The target is a LysM domain-containing protein from Oscillospiraceae, possibly a single domain of it.

Target sequence: MSPVKVSDLAFVNAKPAETYRVHTVVHGDTLWNIAVKYLGKGNRYTEIVKLNGLKSNVIYSGMKLKIPN

Starting antibody Fv, with heavy (HC) and light (LC) chains each numbered sequentially: VH: QVQLLESGGKLVKPGGSLRLSCAASGFTFSDYAMIWIRQAPGKGLEWISYINGNGGSIIYADSLMGRFTISRDNAKNSLYLQMNSLRTEDTAVYYCAREVALTNGGGLPSDVIGHWGQGTLVTVSS VL: DIVMTQSPLSLPVTPGEPASISCRSSQSLLILDGGSFLEWYLQKPGQSPQLLIYLASNRFSGVPDRFSGSGSGTDFTLKISRVEAEDAGVYYCMQNDGSTYTFGGGTKVEIK

Every structure and binding outcome described here is a computational prediction, not a measurement.

## Mutant 1

Problem: Is predicted binding lost with LC I31W, relative to the starting design, which serves as the running best?

Solution: Yes, predicted binding declines. LC I31, in CDR-L1, rests against T46 on a target helix. With tryptophan, the complex cannot be modelled reliably, so the new contacts are unknown. The large indole may not fit where the compact isoleucine does. The mutation is dropped.

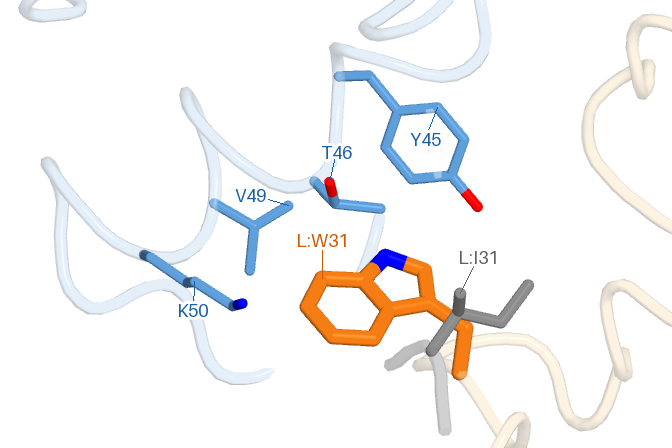
LC I31W near target Y45, T46, V49 and K50, with the old side chain gray, the new one orange and target residues blue. In every panel, a dashed line is a polar contact in that particular model; the text goes by what most predictions agree on, which may be fewer bonds.

## Mutant 2

Problem: Tag the prediction for LC F37L against the running best: better, worse or tie.

Solution: Worse. The ring of LC F37, also in CDR-L1, lies against the target's helical residues N43, Y45 and T46. The leucine mutant yields no dependable binding arrangement. Leucine is still hydrophobic, which suggests that the ring's size and flat shape matter here. Phenylalanine stays.

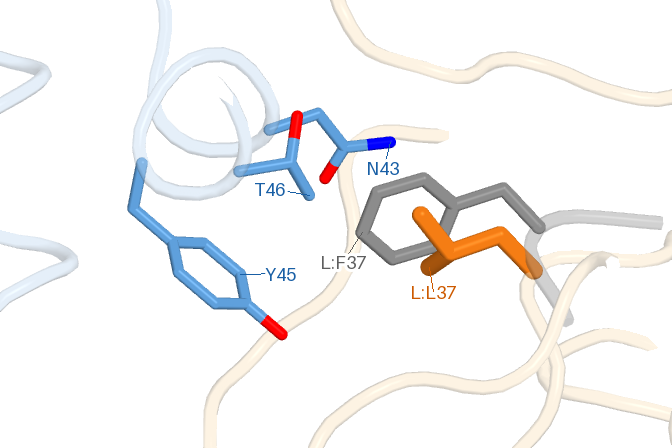
LC F37L beside target N43, Y45 and T46.

## Mutant 3

Problem: Is the running best improved by LC L32Y?

Solution: It appears not; predicted binding worsens. LC L32, in CDR-L1, nestles between target V49 and the target loop residues K55, S56 and N57. With tyrosine, the antibody's placement becomes uncertain. A longer, rigid ring may be a poor match for a recess that accommodates branched leucine. Leucine is retained.

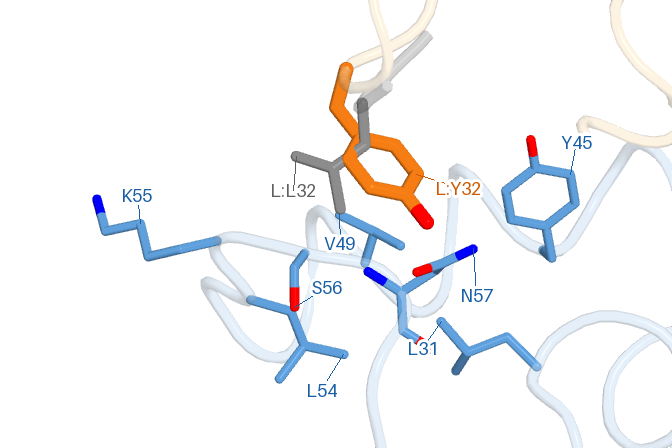
LC L32Y among target Y45, V49, L54, K55, S56 and N57.

## Mutant 4

Problem: Does LC D33Y leave predicted binding unchanged?

Solution: No, predicted binding goes down. LC D33, in CDR-L1, only grazes target N57, and the mutant gives no trustworthy complex. So faint a contact does not explain the decline, though replacing a small acid with a bulky ring could disturb the CDR loop. The mutation is discarded.

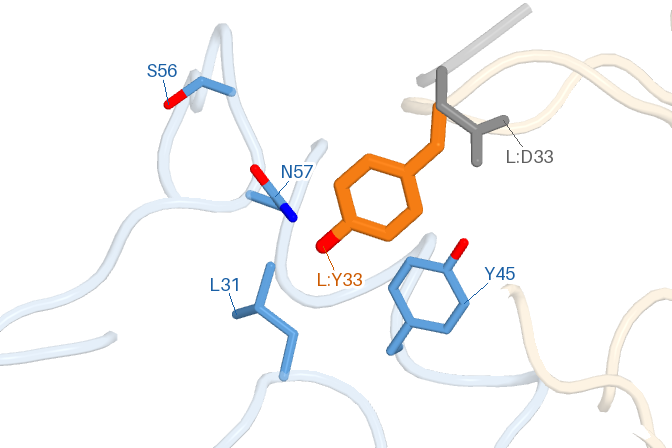
LC D33Y near target L31, Y45, S56 and N57.

## Mutant 5

Problem: Is predicted binding lost with HC S57Q?

Solution: Yes, it declines. HC S57, in CDR-H2, makes glancing contact with target L39 and G40, where a helix gives way to a loop. The glutamine mutant cannot be positioned with confidence. Both side chains are polar, so the extra length may be the difficulty, but the contacts do not settle this. Serine stays.

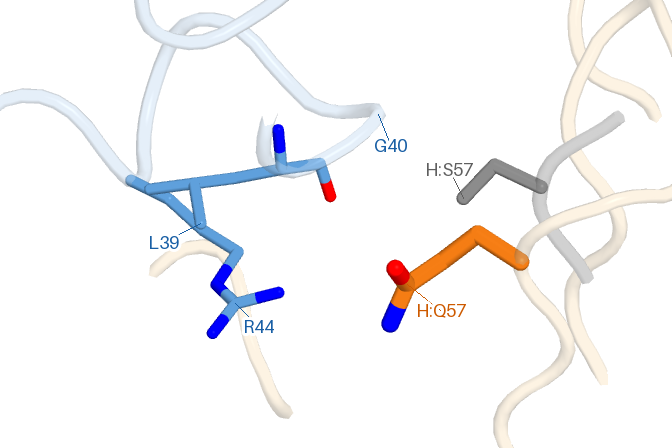
HC S57Q near target L39, G40 and R44.

## Mutant 6

Problem: Which tag fits the prediction for LC Y101D: better, worse or tie?

Solution: Worse. LC Y101, in CDR-L3, both hydrogen-bonds to target K41 and lies against it. An acid might seem a natural partner for lysine, yet no reliable complex emerges. Aspartate probably lacks the reach and the broad surface with which tyrosine supports the lysine side chain. Tyrosine is kept.

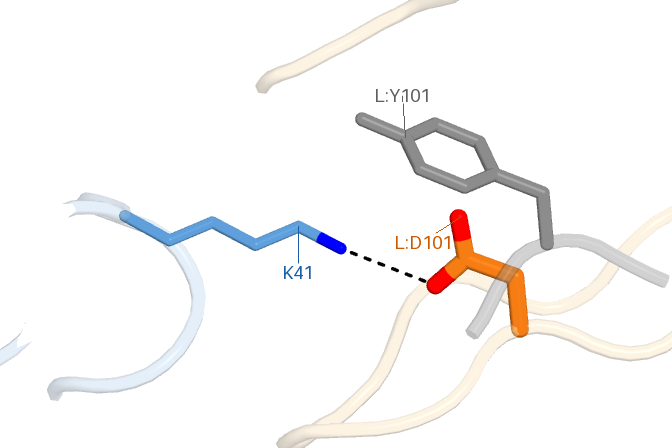
LC Y101D beside target K41.

## Mutant 7

Problem: Is the running best improved by LC F37N?

Solution: It appears not; modelled binding worsens. The phenyl ring that covers target N43, Y45 and T46 becomes a small polar amide, and the binding arrangement is left unresolved. Together with the leucine result, this suggests that smaller side chains, polar or not, cover this helix surface too poorly. The starting design remains the running best.

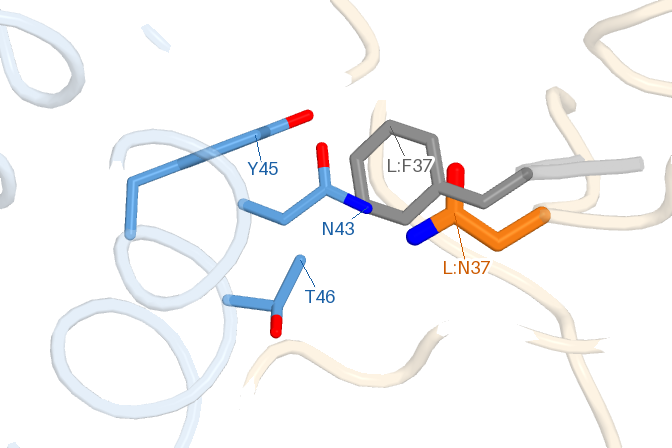
LC F37N beside target N43, Y45 and T46.

## Mutant 8

Problem: Does HC L108Q leave predicted binding unchanged?

Solution: No, predicted binding goes up. HC L108, in CDR-H3, leans on target Y45, whereas glutamine forms a hydrogen bond with it. Tyrosine offers a polar hydroxyl as well as a ring, and a flexible amide may suit that mixed character better than a purely hydrophobic group. This mutant becomes the running best.

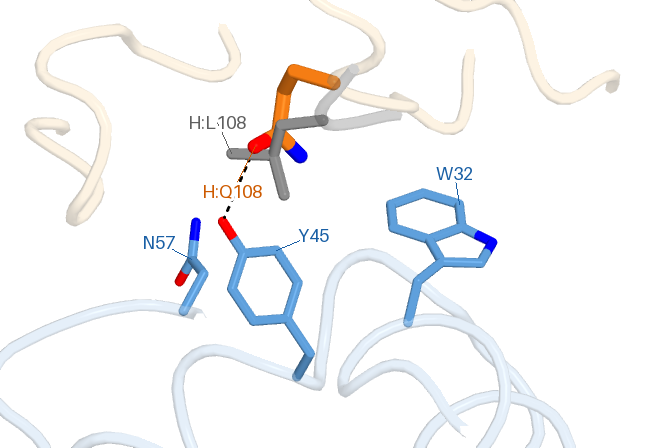
HC L108Q near target W32, Y45 and N57.

## Mutant 9

Problem: Is predicted binding lost with HC I59L?

Solution: No, it is essentially preserved. HC position 59, in CDR-H2, only brushes target K41 with either residue. The two side chains share their size and hydrophobicity, and moving a branch point probably matters little with so light a contact. The running best keeps isoleucine.

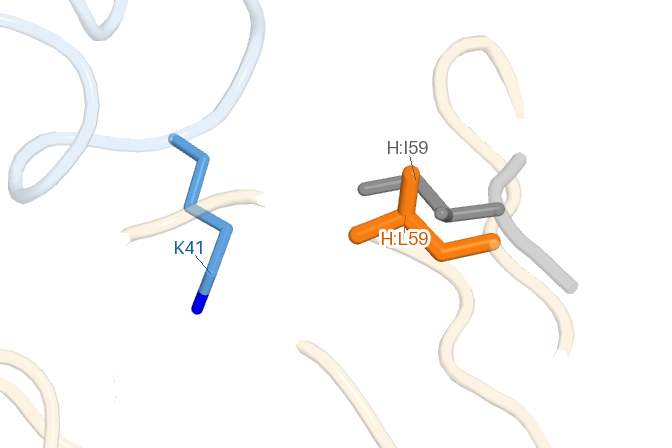
HC I59L near target K41.

## Mutant 10

Problem: Tag the prediction for LC F37W: better, worse or tie.

Solution: Worse. In the running best, LC F37 rests on target N43 and Y45. Tryptophan keeps these contacts and also reaches target W32 and T46. However, two hydrogen bonds disappear elsewhere: HC Q108 to target Y45, and LC S99 to target E47. The larger ring may gain its contacts by shifting the surrounding interface. Phenylalanine stays, having outperformed both smaller and larger replacements.

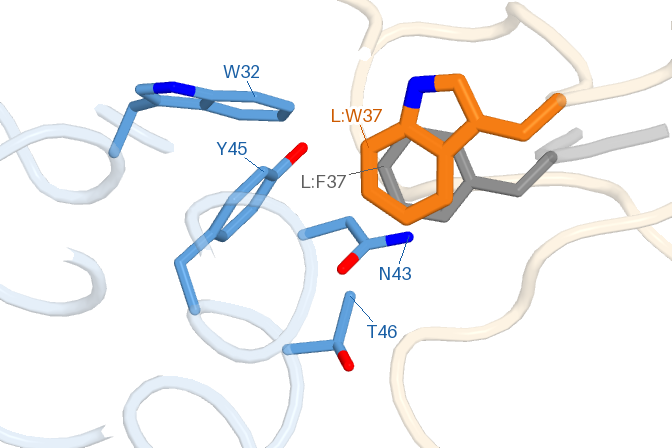
LC F37W among target W32, N43, Y45 and T46.

## Mutant 11

Problem: Is the running best improved by HC S110A?

Solution: It appears so; predicted binding strengthens. HC position 110, in CDR-H3, just skims target W32 and N43 both before and after, so the contacts do not account for the gain. Removing the hydroxyl might spare the cost of shielding a polar group from water, or favor a useful loop shape. HC S110A joins HC L108Q in the running best.

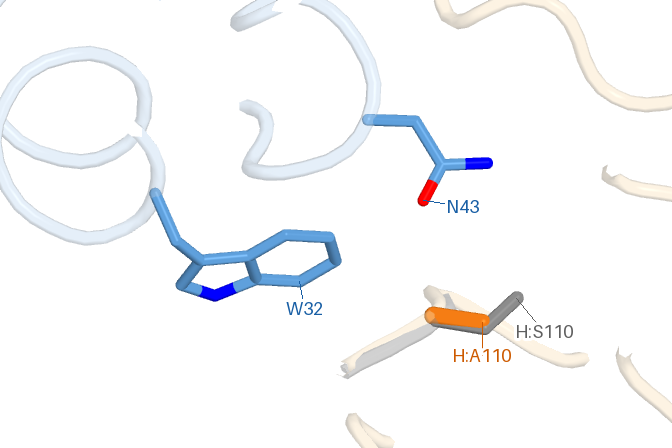
HC S110A near target W32 and N43.

## Mutant 12

Problem: Does LC L32S leave predicted binding unchanged?

Solution: No, predicted binding goes down sharply. Leucine fits against target V49, K55, S56 and N57. Serine still touches V49 and forms a hydrogen bond to N57, but gives up the packing against the target loop. One polar link apparently cannot make up for leaving the recess underfilled. The mutation is dropped.

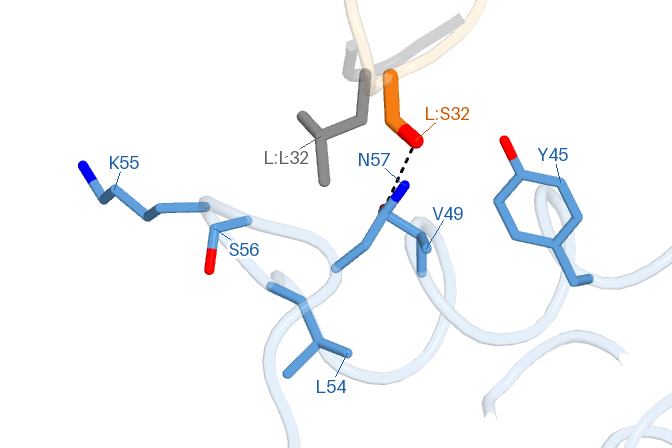
LC L32S among target Y45, V49, L54, K55, S56 and N57.

## Mutant 13

Problem: Is predicted binding lost with LC L32F?

Solution: Yes, it declines. Phenylalanine meets the same target residues as leucine, namely V49, K55, S56 and N57, so the contacts alone do not explain the result. Taken with tyrosine and serine, it suggests that this site prefers a medium, branched hydrophobic group to either a ring or a small polar one. Leucine stays.

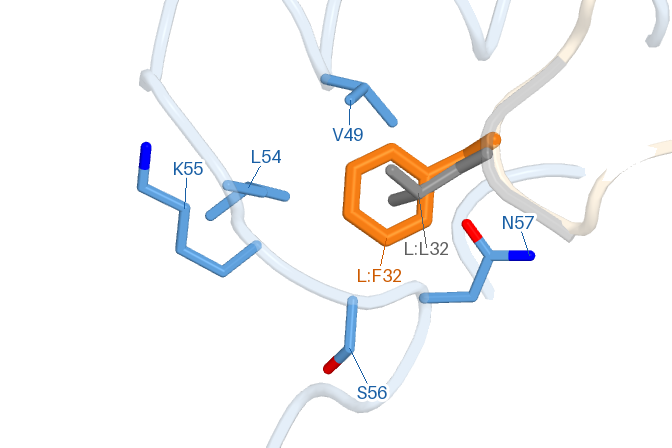
LC L32F among target V49, L54, K55, S56 and N57.

## Mutant 14

Problem: Which tag fits the prediction for LC S99E: better, worse or tie?

Solution: Worse. LC S99, in CDR-L3, hydrogen-bonds to target E47. Glutamate trades that bond for a salt bridge with target R44, but also brings its negative charge close to E47. Repulsion and the lost bond plausibly outweigh the new attraction. With opposite charges side by side on the target helix, neutral serine seems the better partner, and it is retained.

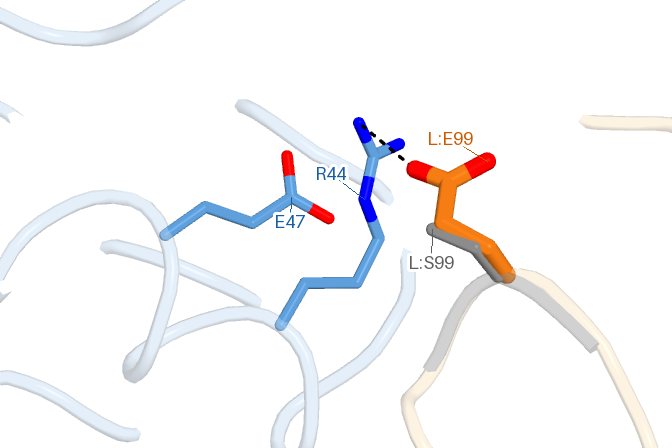
LC S99E beside target R44 and E47.

## Mutant 15

Problem: Is the running best improved by HC D111N?

Solution: It appears so; predicted binding rises. HC D111, in CDR-H3, forms a salt bridge with target K41 and sits against target W32 and N43. It also hydrogen-bonds to the backbone of target G42 and N43, and its own backbone bonds to N43. Asparagine preserves these hydrogen bonds and the packing, and now rests against K41 without a salt bridge. In such close quarters, a neutral amide may be easier to withdraw from water than a charged group. The mutation enters the running best.

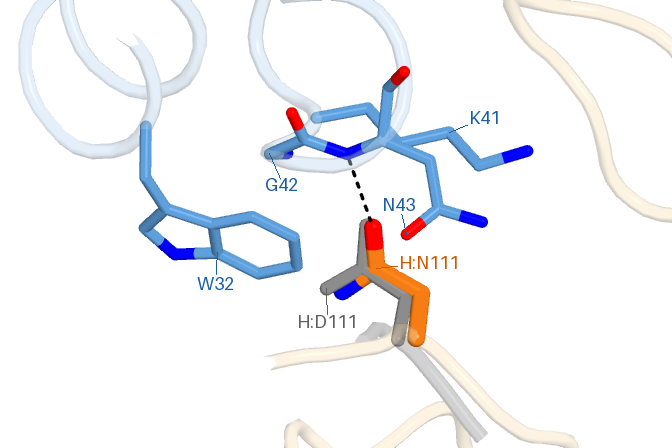
HC D111N among target W32, K41, G42 and N43.

## Mutant 16

Problem: Does LC N96G leave predicted binding unchanged?

Solution: Yes, it is about the same. LC N96, in CDR-L3, hydrogen-bonds to target K41 through its side chain and to target N43 through its backbone. Glycine keeps only the backbone bond. The side-chain bond therefore seems to add little, perhaps because K41 has other partners. With no gain, asparagine stays.

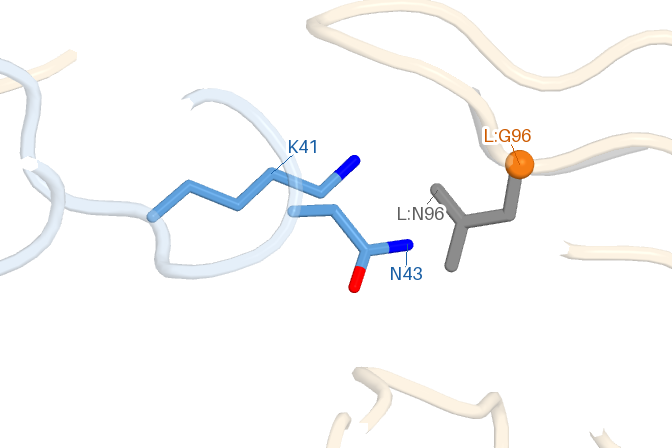
LC N96G near target K41 and N43.

## Mutant 17

Problem: Is predicted binding lost with HC A101V?

Solution: No, a gain is predicted. In the running best, HC A101, in CDR-H3, scarcely reaches target W32, whereas valine settles against it. Its two extra methyl groups likely close a gap beside the indole and bury more hydrophobic surface. The mutation is carried forward.

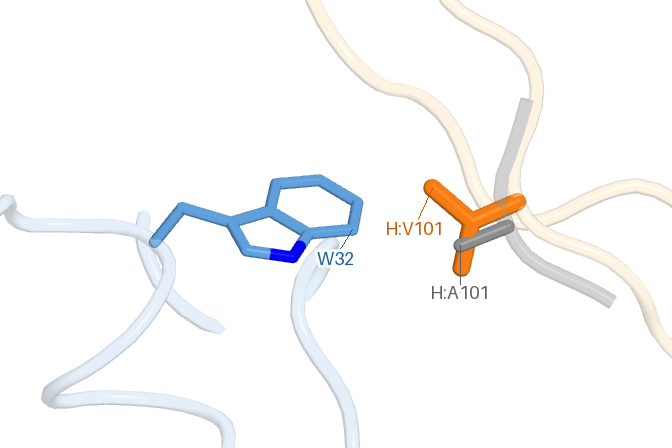
HC A101V beside target W32.

## The resulting design

The overall best is HC A101V+L108Q+S110A+D111N, with all four mutations in CDR-H3 and the LC unchanged. Its predicted binding is far better than that of the starting design, and its interface is modelled with confidence.

Final sequence: VH: QVQLLESGGKLVKPGGSLRLSCAASGFTFSDYAMIWIRQAPGKGLEWISYINGNGGSIIYADSLMGRFTISRDNAKNSLYLQMNSLRTEDTAVYYCAREVVLTNGGGQPANVIGHWGQGTLVTVSS VL: DIVMTQSPLSLPVTPGEPASISCRSSQSLLILDGGSFLEWYLQKPGQSPQLLIYLASNRFSGVPDRFSGSGSGTDFTLKISRVEAEDAGVYYCMQNDGSTYTFGGGTKVEIK

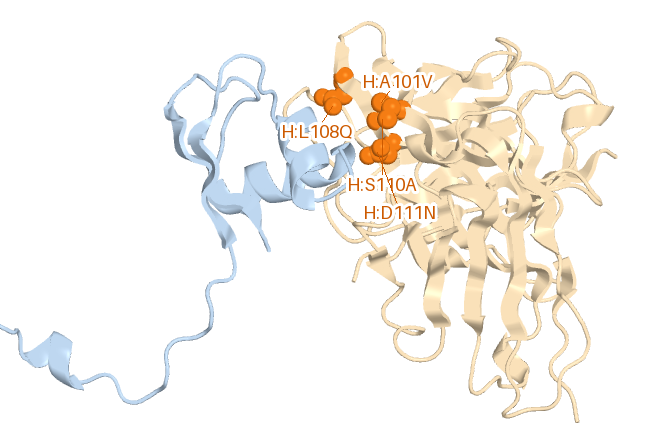
The whole final complex, with the target pale blue, the binder pale orange and the side chains that differ from the start shown as orange spheres.

## What this target wants from a binder

The predictions favor neutral, closely fitting partners around target K41, G42 and N43. HC N111 bonds to the target backbone here and does better than aspartate. HC Y50 and LC Y101 both flank K41, with HC Y50 also bonding to the backbone of target G40 and LC Y101 to K41 itself. LC N96 reaches N43 through its backbone, and its side chain appears dispensable.

On the target's nonpolar surfaces, the predictions favor hydrophobic groups of the proper size: HC V101 and P109 against W32, LC F37 over N43, Y45 and T46, and LC L32 between V49 and the K55–N57 loop.

Nearby, the predictions prefer alanine to serine at HC 110 and glutamine to leucine at HC 108, although the glutamine's hydrogen bond to target Y45 is not evident in the final model. They also favor keeping serine at HC 57, which bonds to the backbone of target L39 in that model, and at LC 99, facing target R44 and E47.

The predictions argue against adding bulky rings at LC 31, 32 or 33, against shrinking LC L32, and against making LC F37 smaller or larger. They also disfavor acids at LC 99, LC 101 and HC 111, even though a positively charged target residue lies near each.